Mutating a minibinder against a bacterial CdiA-CT RNase A domain

The target is a bacterial CdiA-CT RNase A domain-containing protein from Enterobacterales.

Target sequence: MKIWGHAIRGHVGKINAQLLARFEADPKIRASSTFTDMKTADWAIGNGVAANQDKISAFMAGSDTRIILNYESSTNIGRVIYKGQTKSIDSNKVVIVIDKDPLMPNGYRIQTAYPR

Starting binder sequence: QDEASLSGAERREARAFIDEFYLDYDELKFILEGMSYSPAMKSLMLRLALERFAAEDAAIRGEARRAAQ

Modelled complex:
Amino acid sequence: MKIWGHAIRGHVGKINAQLLARFEADPKIRASSTFTDMKTADWAIGNGVAANQDKISAFMAGSDTRIILNYESSTNIGRVIYKGQTKSIDSNKVVIVIDKDPLMPNGYRIQTAYPR
Amino acid sequence: QDEASLSGAERREARAFIDEFYLDYDELKFILEGMSYSPAMKSLMLRLALERFAAEDAAIRGEARRAAQ
Repeated sequence: MKIWGHAIRGHVGKINAQLLARFEADPKIRASSTFTDMKTADWAIGNGVAANQDKISAFMAGSDTRIILNYESSTNIGRVIYKGQTKSIDSNKVVIVIDKDPLMPNGYRIQTAYPR
Repeated sequence: QDEASLSGAERREARAFIDEFYLDYDELKFILEGMSYSPAMKSLMLRLALERFAAEDAAIRGEARRAAQ
């Protein structure tokens, strides 16, 4: 498990019933999603960070302490249920939220990540 | 918050940000806390998100009502 496994555990390996239950638990959410499994999540986040290195470099040099990154994979990496729907759809799109963190060797950590 | 003072370019930037936003309102607030946009920009972004969410919710209610008929 990569060091970000704790931050994303609620978005990994969930079945449709679990995804739907999130809307009952938190009616404000706009979508409920899951990576297929932890190996897929690690792969998708790693590729997403690699694909966004220019944005990350600019972020590290600037004054923002948090940034959203988007990554579109060539293959599906998870599933999403959007508010108002009852069936999941396959997703190849990943949201990655990064915080600056001076305790990390590279100066940032993955705050959260999930398919969209 | 004085959204009236924002430039046209700033308004377009806020709209573009929100058009591709897929988090909930609380997550948007959390994300914006770490970003250096002006208070007026953040206020506009939050308002645009609420407008989009309201339109989405109305569409969901309309579909549910039609399906029940």

All structures and binding effects here are predicted by computation, not measured in a laboratory.

Round 1 makes the binder mutation Phe21→Leu, and the predicted verdict is neutral for binding. Phe21, in the loop after the first helix, has no steady target contact. Leucine reaches the target's Ile68, but binder Tyr22 loses its packing against target Arg116, so gain and loss may cancel. The starting design remains the baseline, the best design so far.

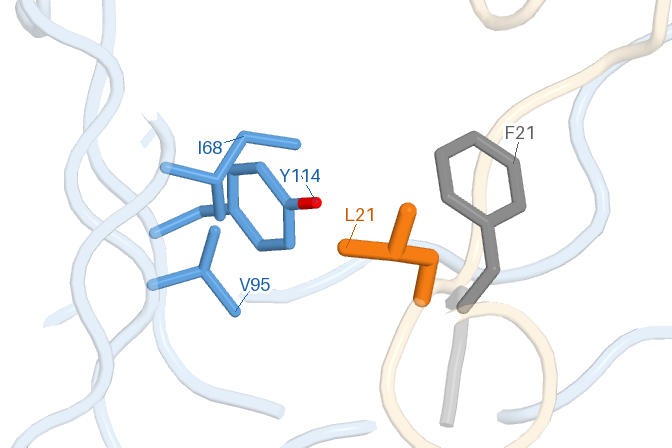
Phe21→Leu near target Ile68, Val95 and Tyr114, with the old side chain gray, the new one orange and target residues blue. Throughout, dashed lines are the polar contacts of just the one model drawn; the discussion ignores those that don't recur across predictions.

In round 2, Glu56→Leu seems to enhance predicted affinity. This third-helix position gives up a salt bridge to target Arg30, which leucine only grazes. Elsewhere, binder Phe21 now lies against target Leu69 and Asn70, binder Tyr22 meets Arg30, and binder Asp24 no longer sits near the like-charged target Asp26. Packing is lost at target Tyr114 and between binder Ile31 and target Arg66. The benefit probably comes from this wider resettling. Leu56 joins the baseline.

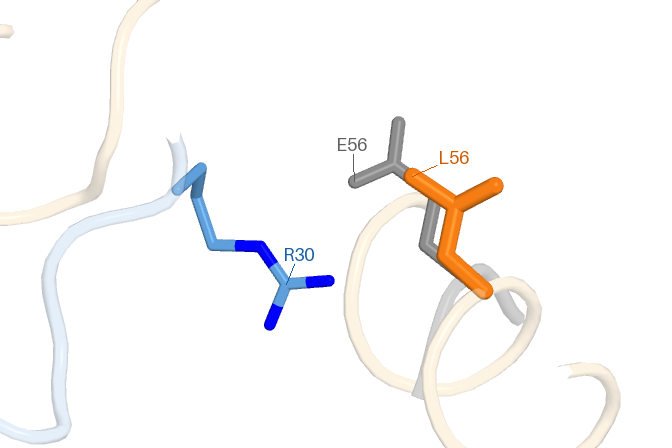
Glu56→Leu beside target Arg30.

Were the binder to take on Met35→Gln in round 3, the predicted result would be a large loss of binding. Met35, in the loop after the second helix, only brushes target Asp64 and Arg66, yet the variant has no reliable binding pose. Such light contacts do not explain the drop. The baseline stands.

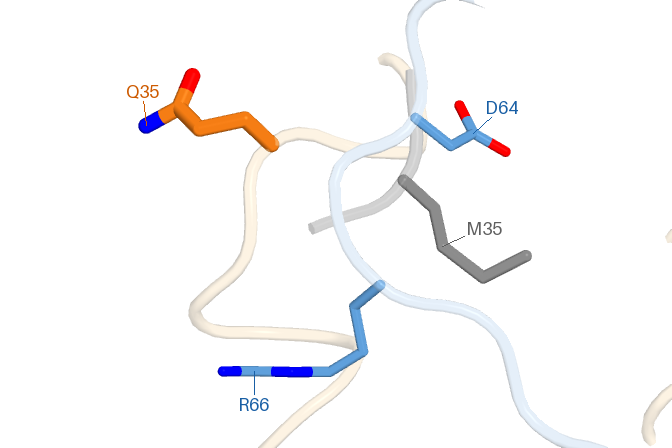
Met35→Gln near target Asp64 and Arg66, with the variant laid onto the earlier design's pose.

Introducing Phe21→Trp and Asp57→Ser in round 4 is predicted to lower binding sharply. In the baseline, Phe21 rests on the target strand at Ile68, Leu69 and Asn70, while Asp57 on the third helix forms a salt bridge with target Arg30. The variant finds no dependable placement. The larger ring, the missing charge or both could be responsible, and neither mutation is kept.

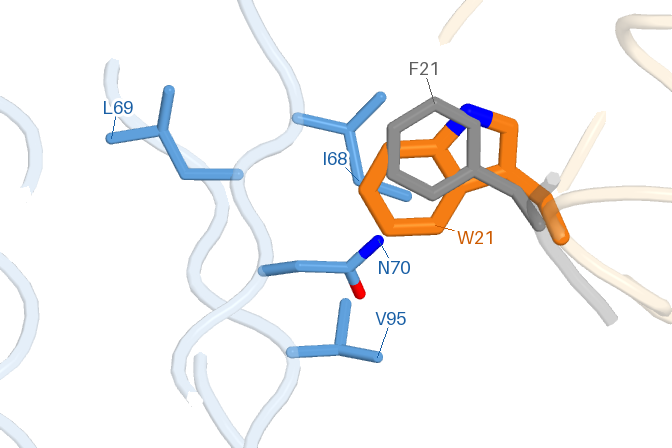
Phe21→Trp among target Ile68, Leu69, Asn70 and Val95.

With Phe21→Leu and Gly34→Trp in place for round 5, the binder is predicted to fall far below the baseline. Gly34, at the end of the second helix, hydrogen bonds backbone to backbone with target Thr65 and Arg66. The variant has no convincing pose and is dropped. Leu21 was tolerated on the starting design, so suspicion falls on the tryptophan, which may not fit where the two main chains meet.

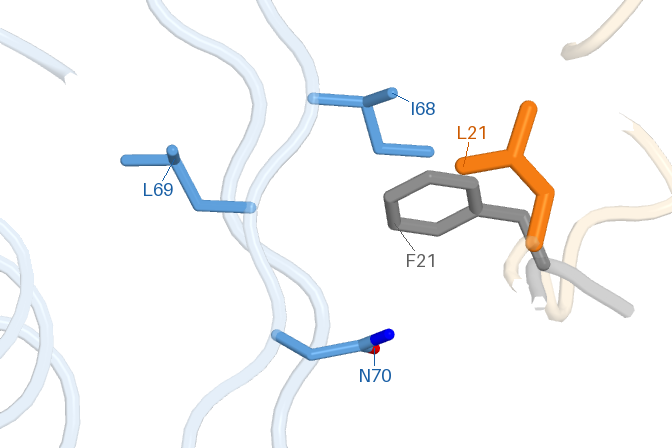
Phe21→Leu near target Ile68, Leu69 and Asn70, with the variant laid onto the earlier design's pose.

In round 6, Phe17→Gly with Leu23→Arg makes the modelled binder bind much worse. Phe17 in the first helix and Leu23 in the following loop both cover target Ile68. The mutations strip away one hydrophobic side chain and put a charge in place of the other, and glycine may also loosen the helix. No clear pose remains, the two effects cannot be separated, and the baseline holds.

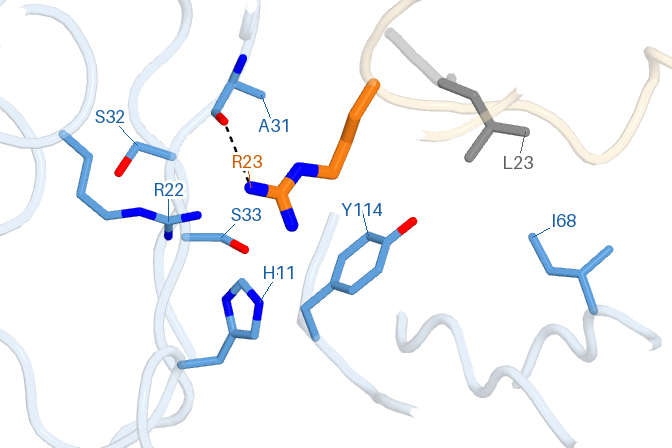
Leu23→Arg with target residues including Arg22, Ile68 and Tyr114.

Round 7 tests Tyr22→Trp, and the predicted verdict is destabilizing for binding. Tyr22, in the first loop, nestles against target Arg30, Tyr82 and Arg116, with a backbone hydrogen bond to Arg116. Tryptophan keeps that bond and the contacts with Arg30 and Tyr82, but trades packing on Arg116 for Ala31. The smaller ring seems to fit better between the arginines, and Tyr22 stays.

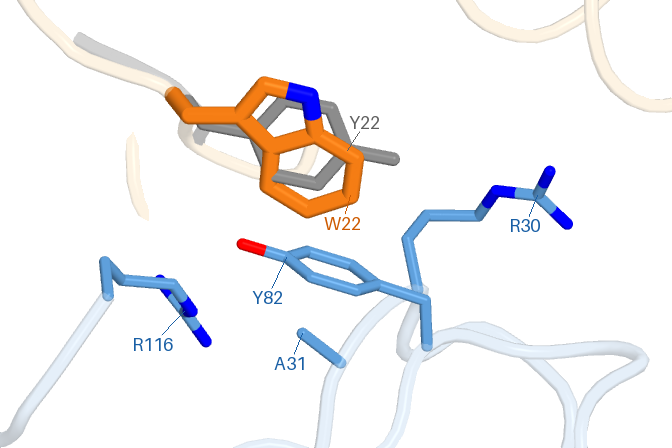
Tyr22→Trp among target Arg30, Ala31, Tyr82 and Arg116.

In round 8, Glu33→Gln seems to diminish predicted affinity severely. Glu33, on the second helix, forms a salt bridge with target Arg66. Glutamine is nearly the same shape but uncharged, and the variant cannot be placed with confidence. This suggests that negative charge is useful here, and the baseline keeps Glu33.

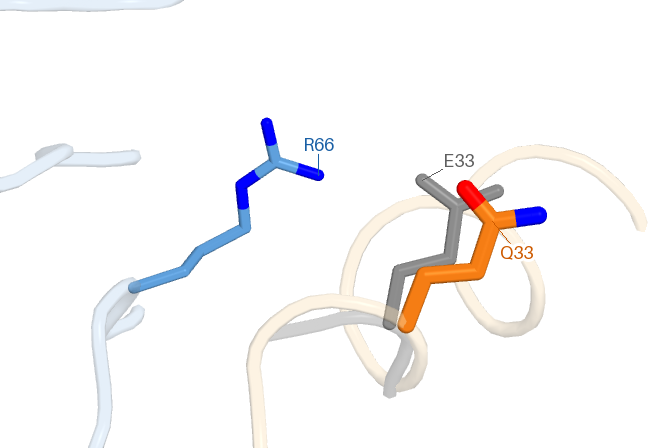
Glu33→Gln beside target Arg66.

Were the binder to take on Phe30→Leu in round 9, the expected result would be a steep loss of binding. Phe30, also on the second helix, lies against target Arg66 and Gln111 and makes a backbone hydrogen bond to Arg66. Leucine is still hydrophobic but lacks the broad, flat face that can sit along an arginine, which may be why no reliable pose emerges. Phe30 stays.

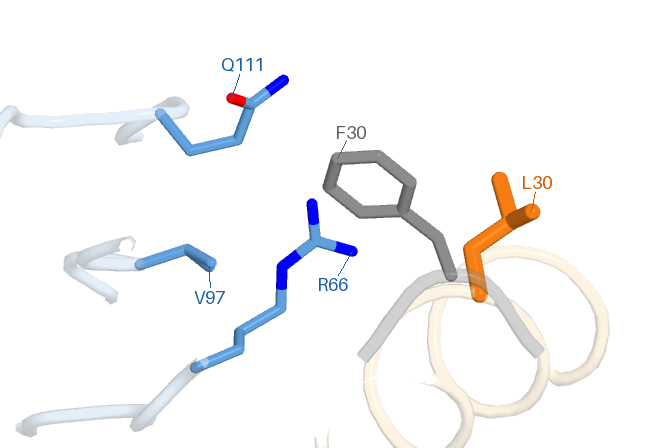
Phe30→Leu near target Arg66, Val97 and Gln111.

Introducing Phe30→Tyr, Ile31→Val and Asp57→Thr in round 10 is predicted to lower binding greatly. Tyr30 preserves the old contacts and adds a hydrogen bond to target Asp99. The shorter Val31, however, keeps target Val97 while losing Ile68, and Thr57 gives up the salt bridge to target Arg30. Binder Tyr22 also leaves target Arg116, and binder Asp24 leaves Arg30. The losses apparently outweigh the new bond, though no single mutation can be blamed. The baseline is unchanged.

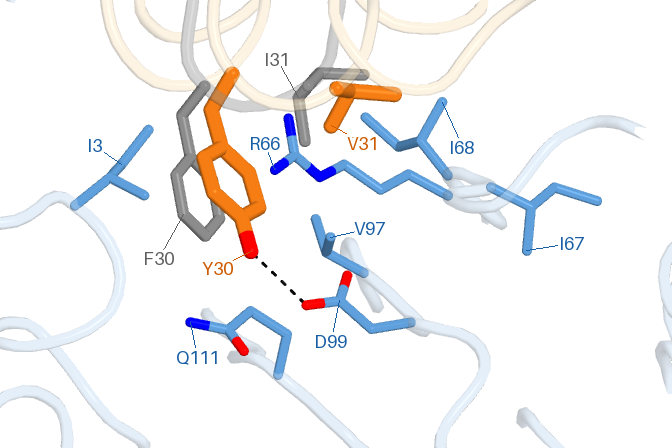
Phe30→Tyr and Ile31→Val with target residues including Arg66, Ile68, Val97, Asp99 and Gln111.

With Phe21→His and Leu56→Phe in place for round 11, the binder appears in prediction to underperform the baseline. His21 still touches target Ile68 and hydrogen bonds to Asn70, but no longer packs along Leu69 and Asn70. Phe56 reaches target Lys83, where leucine only grazed Arg30. Binder Glu20 gains a salt bridge to target Lys55, and binder Glu27 a hydrogen bond to target Tyr114. These polar gains may not repay the lost packing, and the pair is set aside.

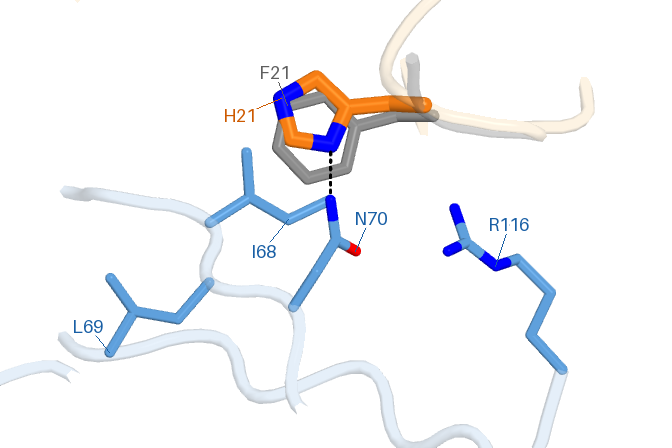
Phe21→His near target Ile68, Leu69, Asn70 and Arg116.

In round 12, Met35→Gln with Ala64→Gly makes the modelled binder bind better. Gln35 hydrogen bonds to the backbone of target Arg66, which methionine only brushed, and binder Ile31 regains its packing on that arginine. Position 64, in the binder's third helix, has no steady target contact before or after. Gln35 alone fared very poorly on this same baseline, so Gly64 seems to matter, in a way the contacts do not explain. Both mutations enter the baseline.

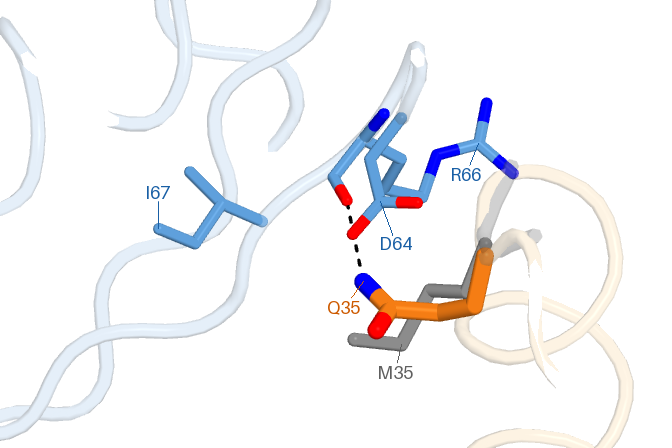
Met35→Gln beside target Asp64, Arg66 and Ile67.

Round 13 combines Arg15→Gln, Ala49→Ile and Phe53→Glu, and the predicted verdict is stabilizing for binding. Positions 15 and 49, in the first and third helices, make no steady target contact in either form. Glu53 rests against target Arg30 as phenylalanine did, and binder Leu56 now settles onto that arginine too. An acid should suit this basic neighborhood, but Glu53 forms no salt bridge and the credit cannot be divided. All three mutations are carried forward.

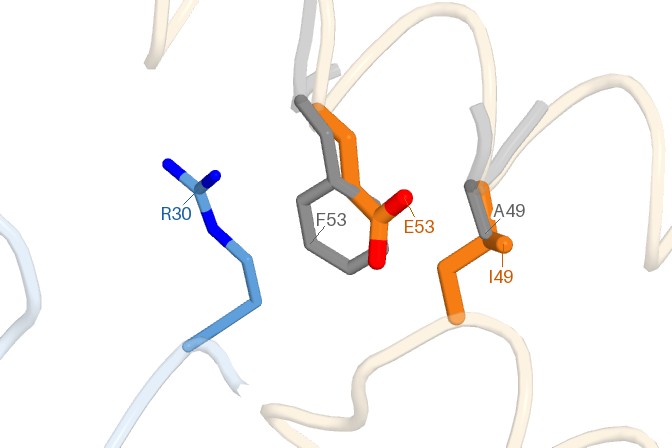
Phe53→Glu and Ala49→Ile, shown with target Arg30.

In round 14, Phe30→Asp with Glu53→Tyr seems to diminish predicted affinity drastically. The baseline has Phe30 against target Arg66 and Gln111, and Glu53 against target Arg30, while the variant has no trustworthy pose. Position 53 accommodated a ring earlier, so removing the ring at 30 is the likelier cause, although the pair does not prove it. Neither is kept.

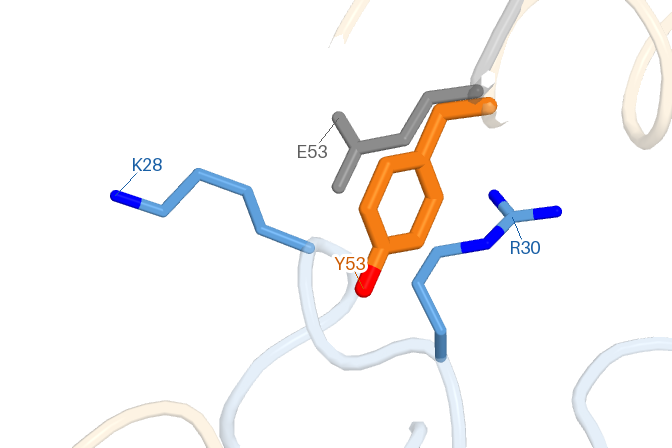
Glu53→Tyr near target Lys28 and Arg30, with the variant laid onto the earlier design's pose.

Were the binder to take on Phe21→Leu, Gly34→Gln and Glu63→Asp in round 15, the predicted result would be a major loss of binding. Phe21 covers the target strand around Leu69, Gly34 pairs with the backbone of target Thr65 and Arg66, and Glu63 in the third helix just skims target Gln85. The variant has no settled placement. Crowding at position 34 is again plausible but not isolated, and the baseline stands.

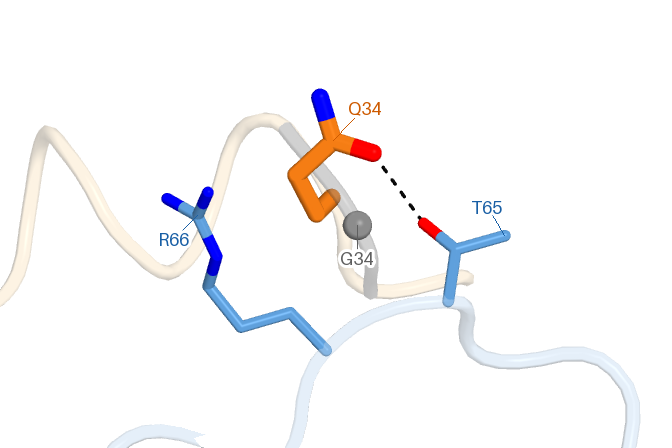
Gln replacing Gly34 beside target Thr65 and Arg66.

Introducing Gln35→Gly, Glu53→Asp and Leu56→Tyr in round 16 is predicted to lower binding. Asp53 adds a salt bridge to target Arg30, Tyr56 leaves that arginine to pack on target Lys83 and bond to its backbone, and binder Glu20 gains a hydrogen bond to target Asn70. Against this, Gly35 loses the bond to target Arg66, and binder Ile60 comes away from target Lys83 and Gly84, perhaps displaced by the tyrosine. These losses may dominate, and the set is dropped.

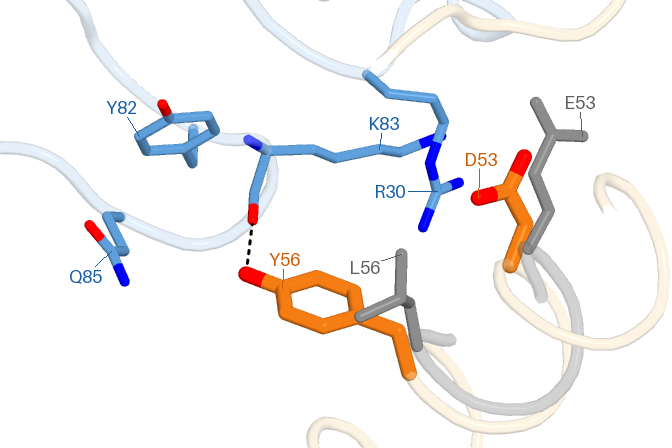
Leu56→Tyr and Glu53→Asp near target Arg30, Tyr82, Lys83 and Gln85.

With Gly34→Ser in place for round 17, the binder is expected to underperform the baseline by a wide margin. Even this small side chain, with no other mutation, leaves no credible pose. The backbone pairing with target Thr65 and Arg66 probably needs the close approach or the backbone angles that glycine allows. Gly34 stays.

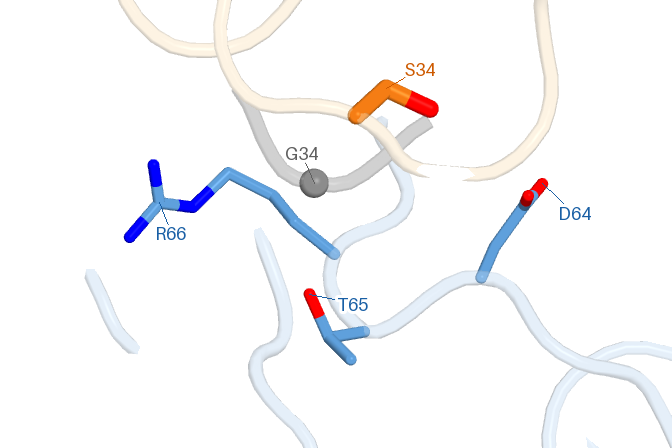
Gly34→Ser near target Asp64, Thr65 and Arg66, with the variant laid onto the earlier design's pose.

In round 18, Phe30→Trp makes the modelled binder bind about as well as before. Tryptophan retains the contacts with target Arg66 and Gln111 and extends to Val97 and Thr112. Binder Asp26 moves away from the like-charged target Asp26, but binder Glu33 loses its salt bridge to Arg66. The changes seem to balance, so that bridge may be dispensable when other contacts compensate. The baseline keeps Phe30.

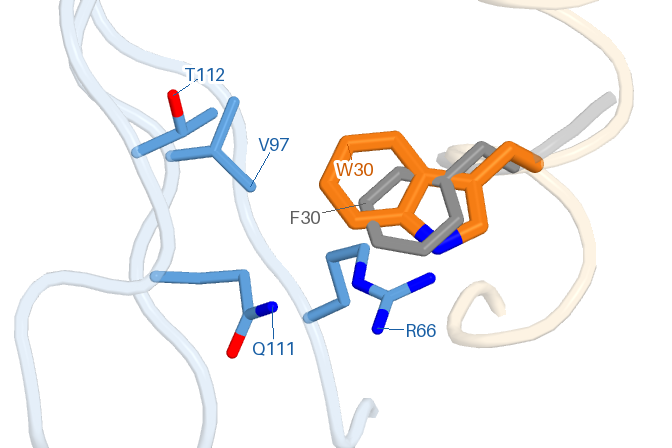
Phe30→Trp among target Arg66, Val97, Gln111 and Thr112.

Round 19 brings together Tyr22→Ile, Phe30→Arg and Glu53→Val, and the predicted verdict is strongly destabilizing for binding. Each old side chain lies against a target arginine: Tyr22 at Arg30 and Arg116, Phe30 at Arg66, and Glu53 at Arg30. The variant loses both rings, puts a positive charge near Arg66 and has no reliable pose. Any of the mutations could contribute, and none is kept.

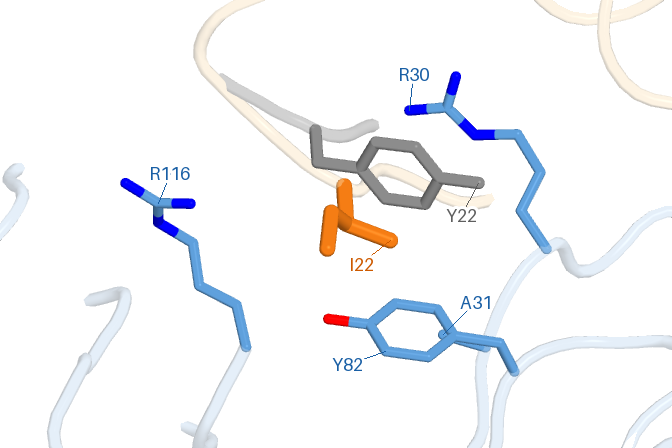
Tyr22→Ile among target Arg30, Ala31, Tyr82 and Arg116.

The best design overall is the baseline from round 13, carrying Arg15→Gln, Met35→Gln, Ala49→Ile, Phe53→Glu, Glu56→Leu and Ala64→Gly. It is predicted to bind far better than the starting design, with a confidently modelled interface.

Final binder sequence: QDEASLSGAERREAQAFIDEFYLDYDELKFILEGQSYSPAMKSLMLRLILEREAALDAAIRGEGRRAAQ

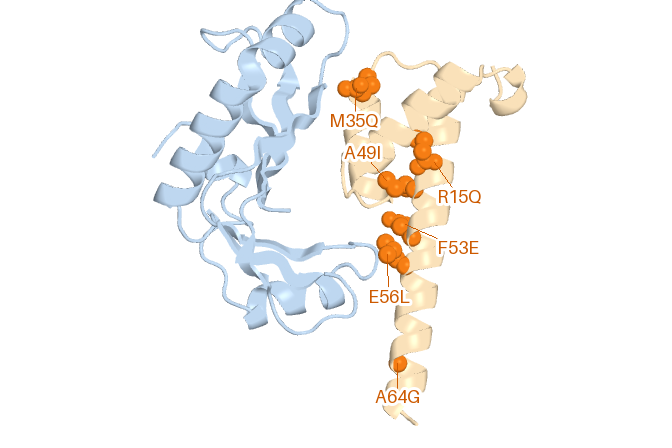
The whole final complex, with the target pale blue, the binder pale orange and side chains that differ from the start as orange spheres.

For this target, the predictions favor hydrophobic cover over the strand around Ile68, supplied by binder Phe17, Phe21, Leu23 and Ile31. They favor an aromatic ring at binder position 30 against target Arg66 and Gln111, where phenylalanine and tryptophan do about equally well, and tyrosine over tryptophan at 22, between target Arg30 and Arg116. Position 34 is best left as glycine, pairing with the backbone of target Thr65 and Arg66. Next to it, binder Ser36 bonds to target Asp64 and Gln35 to Arg66, although Gln35 is favored only in the company of Gly64.

Around this core, the favored design sets acids against the target's basic residues: Glu20 with Lys55, Asp26 with Lys28, Glu27 with Arg116, Glu33 with Arg66 and Asp57 with Arg30. Of these, only Glu33 is tested alone. Binder Glu53 and Leu56 also rest on target Arg30, and Ile60 covers target Lys83 and Gly84.

The predictions argue against any side chain at binder position 34, a non-aromatic residue at 30, neutralizing Glu33 and thinning the cover over target Ile68. They also give little reason to pursue new hydrogen bonds or salt bridges at the expense of existing packing.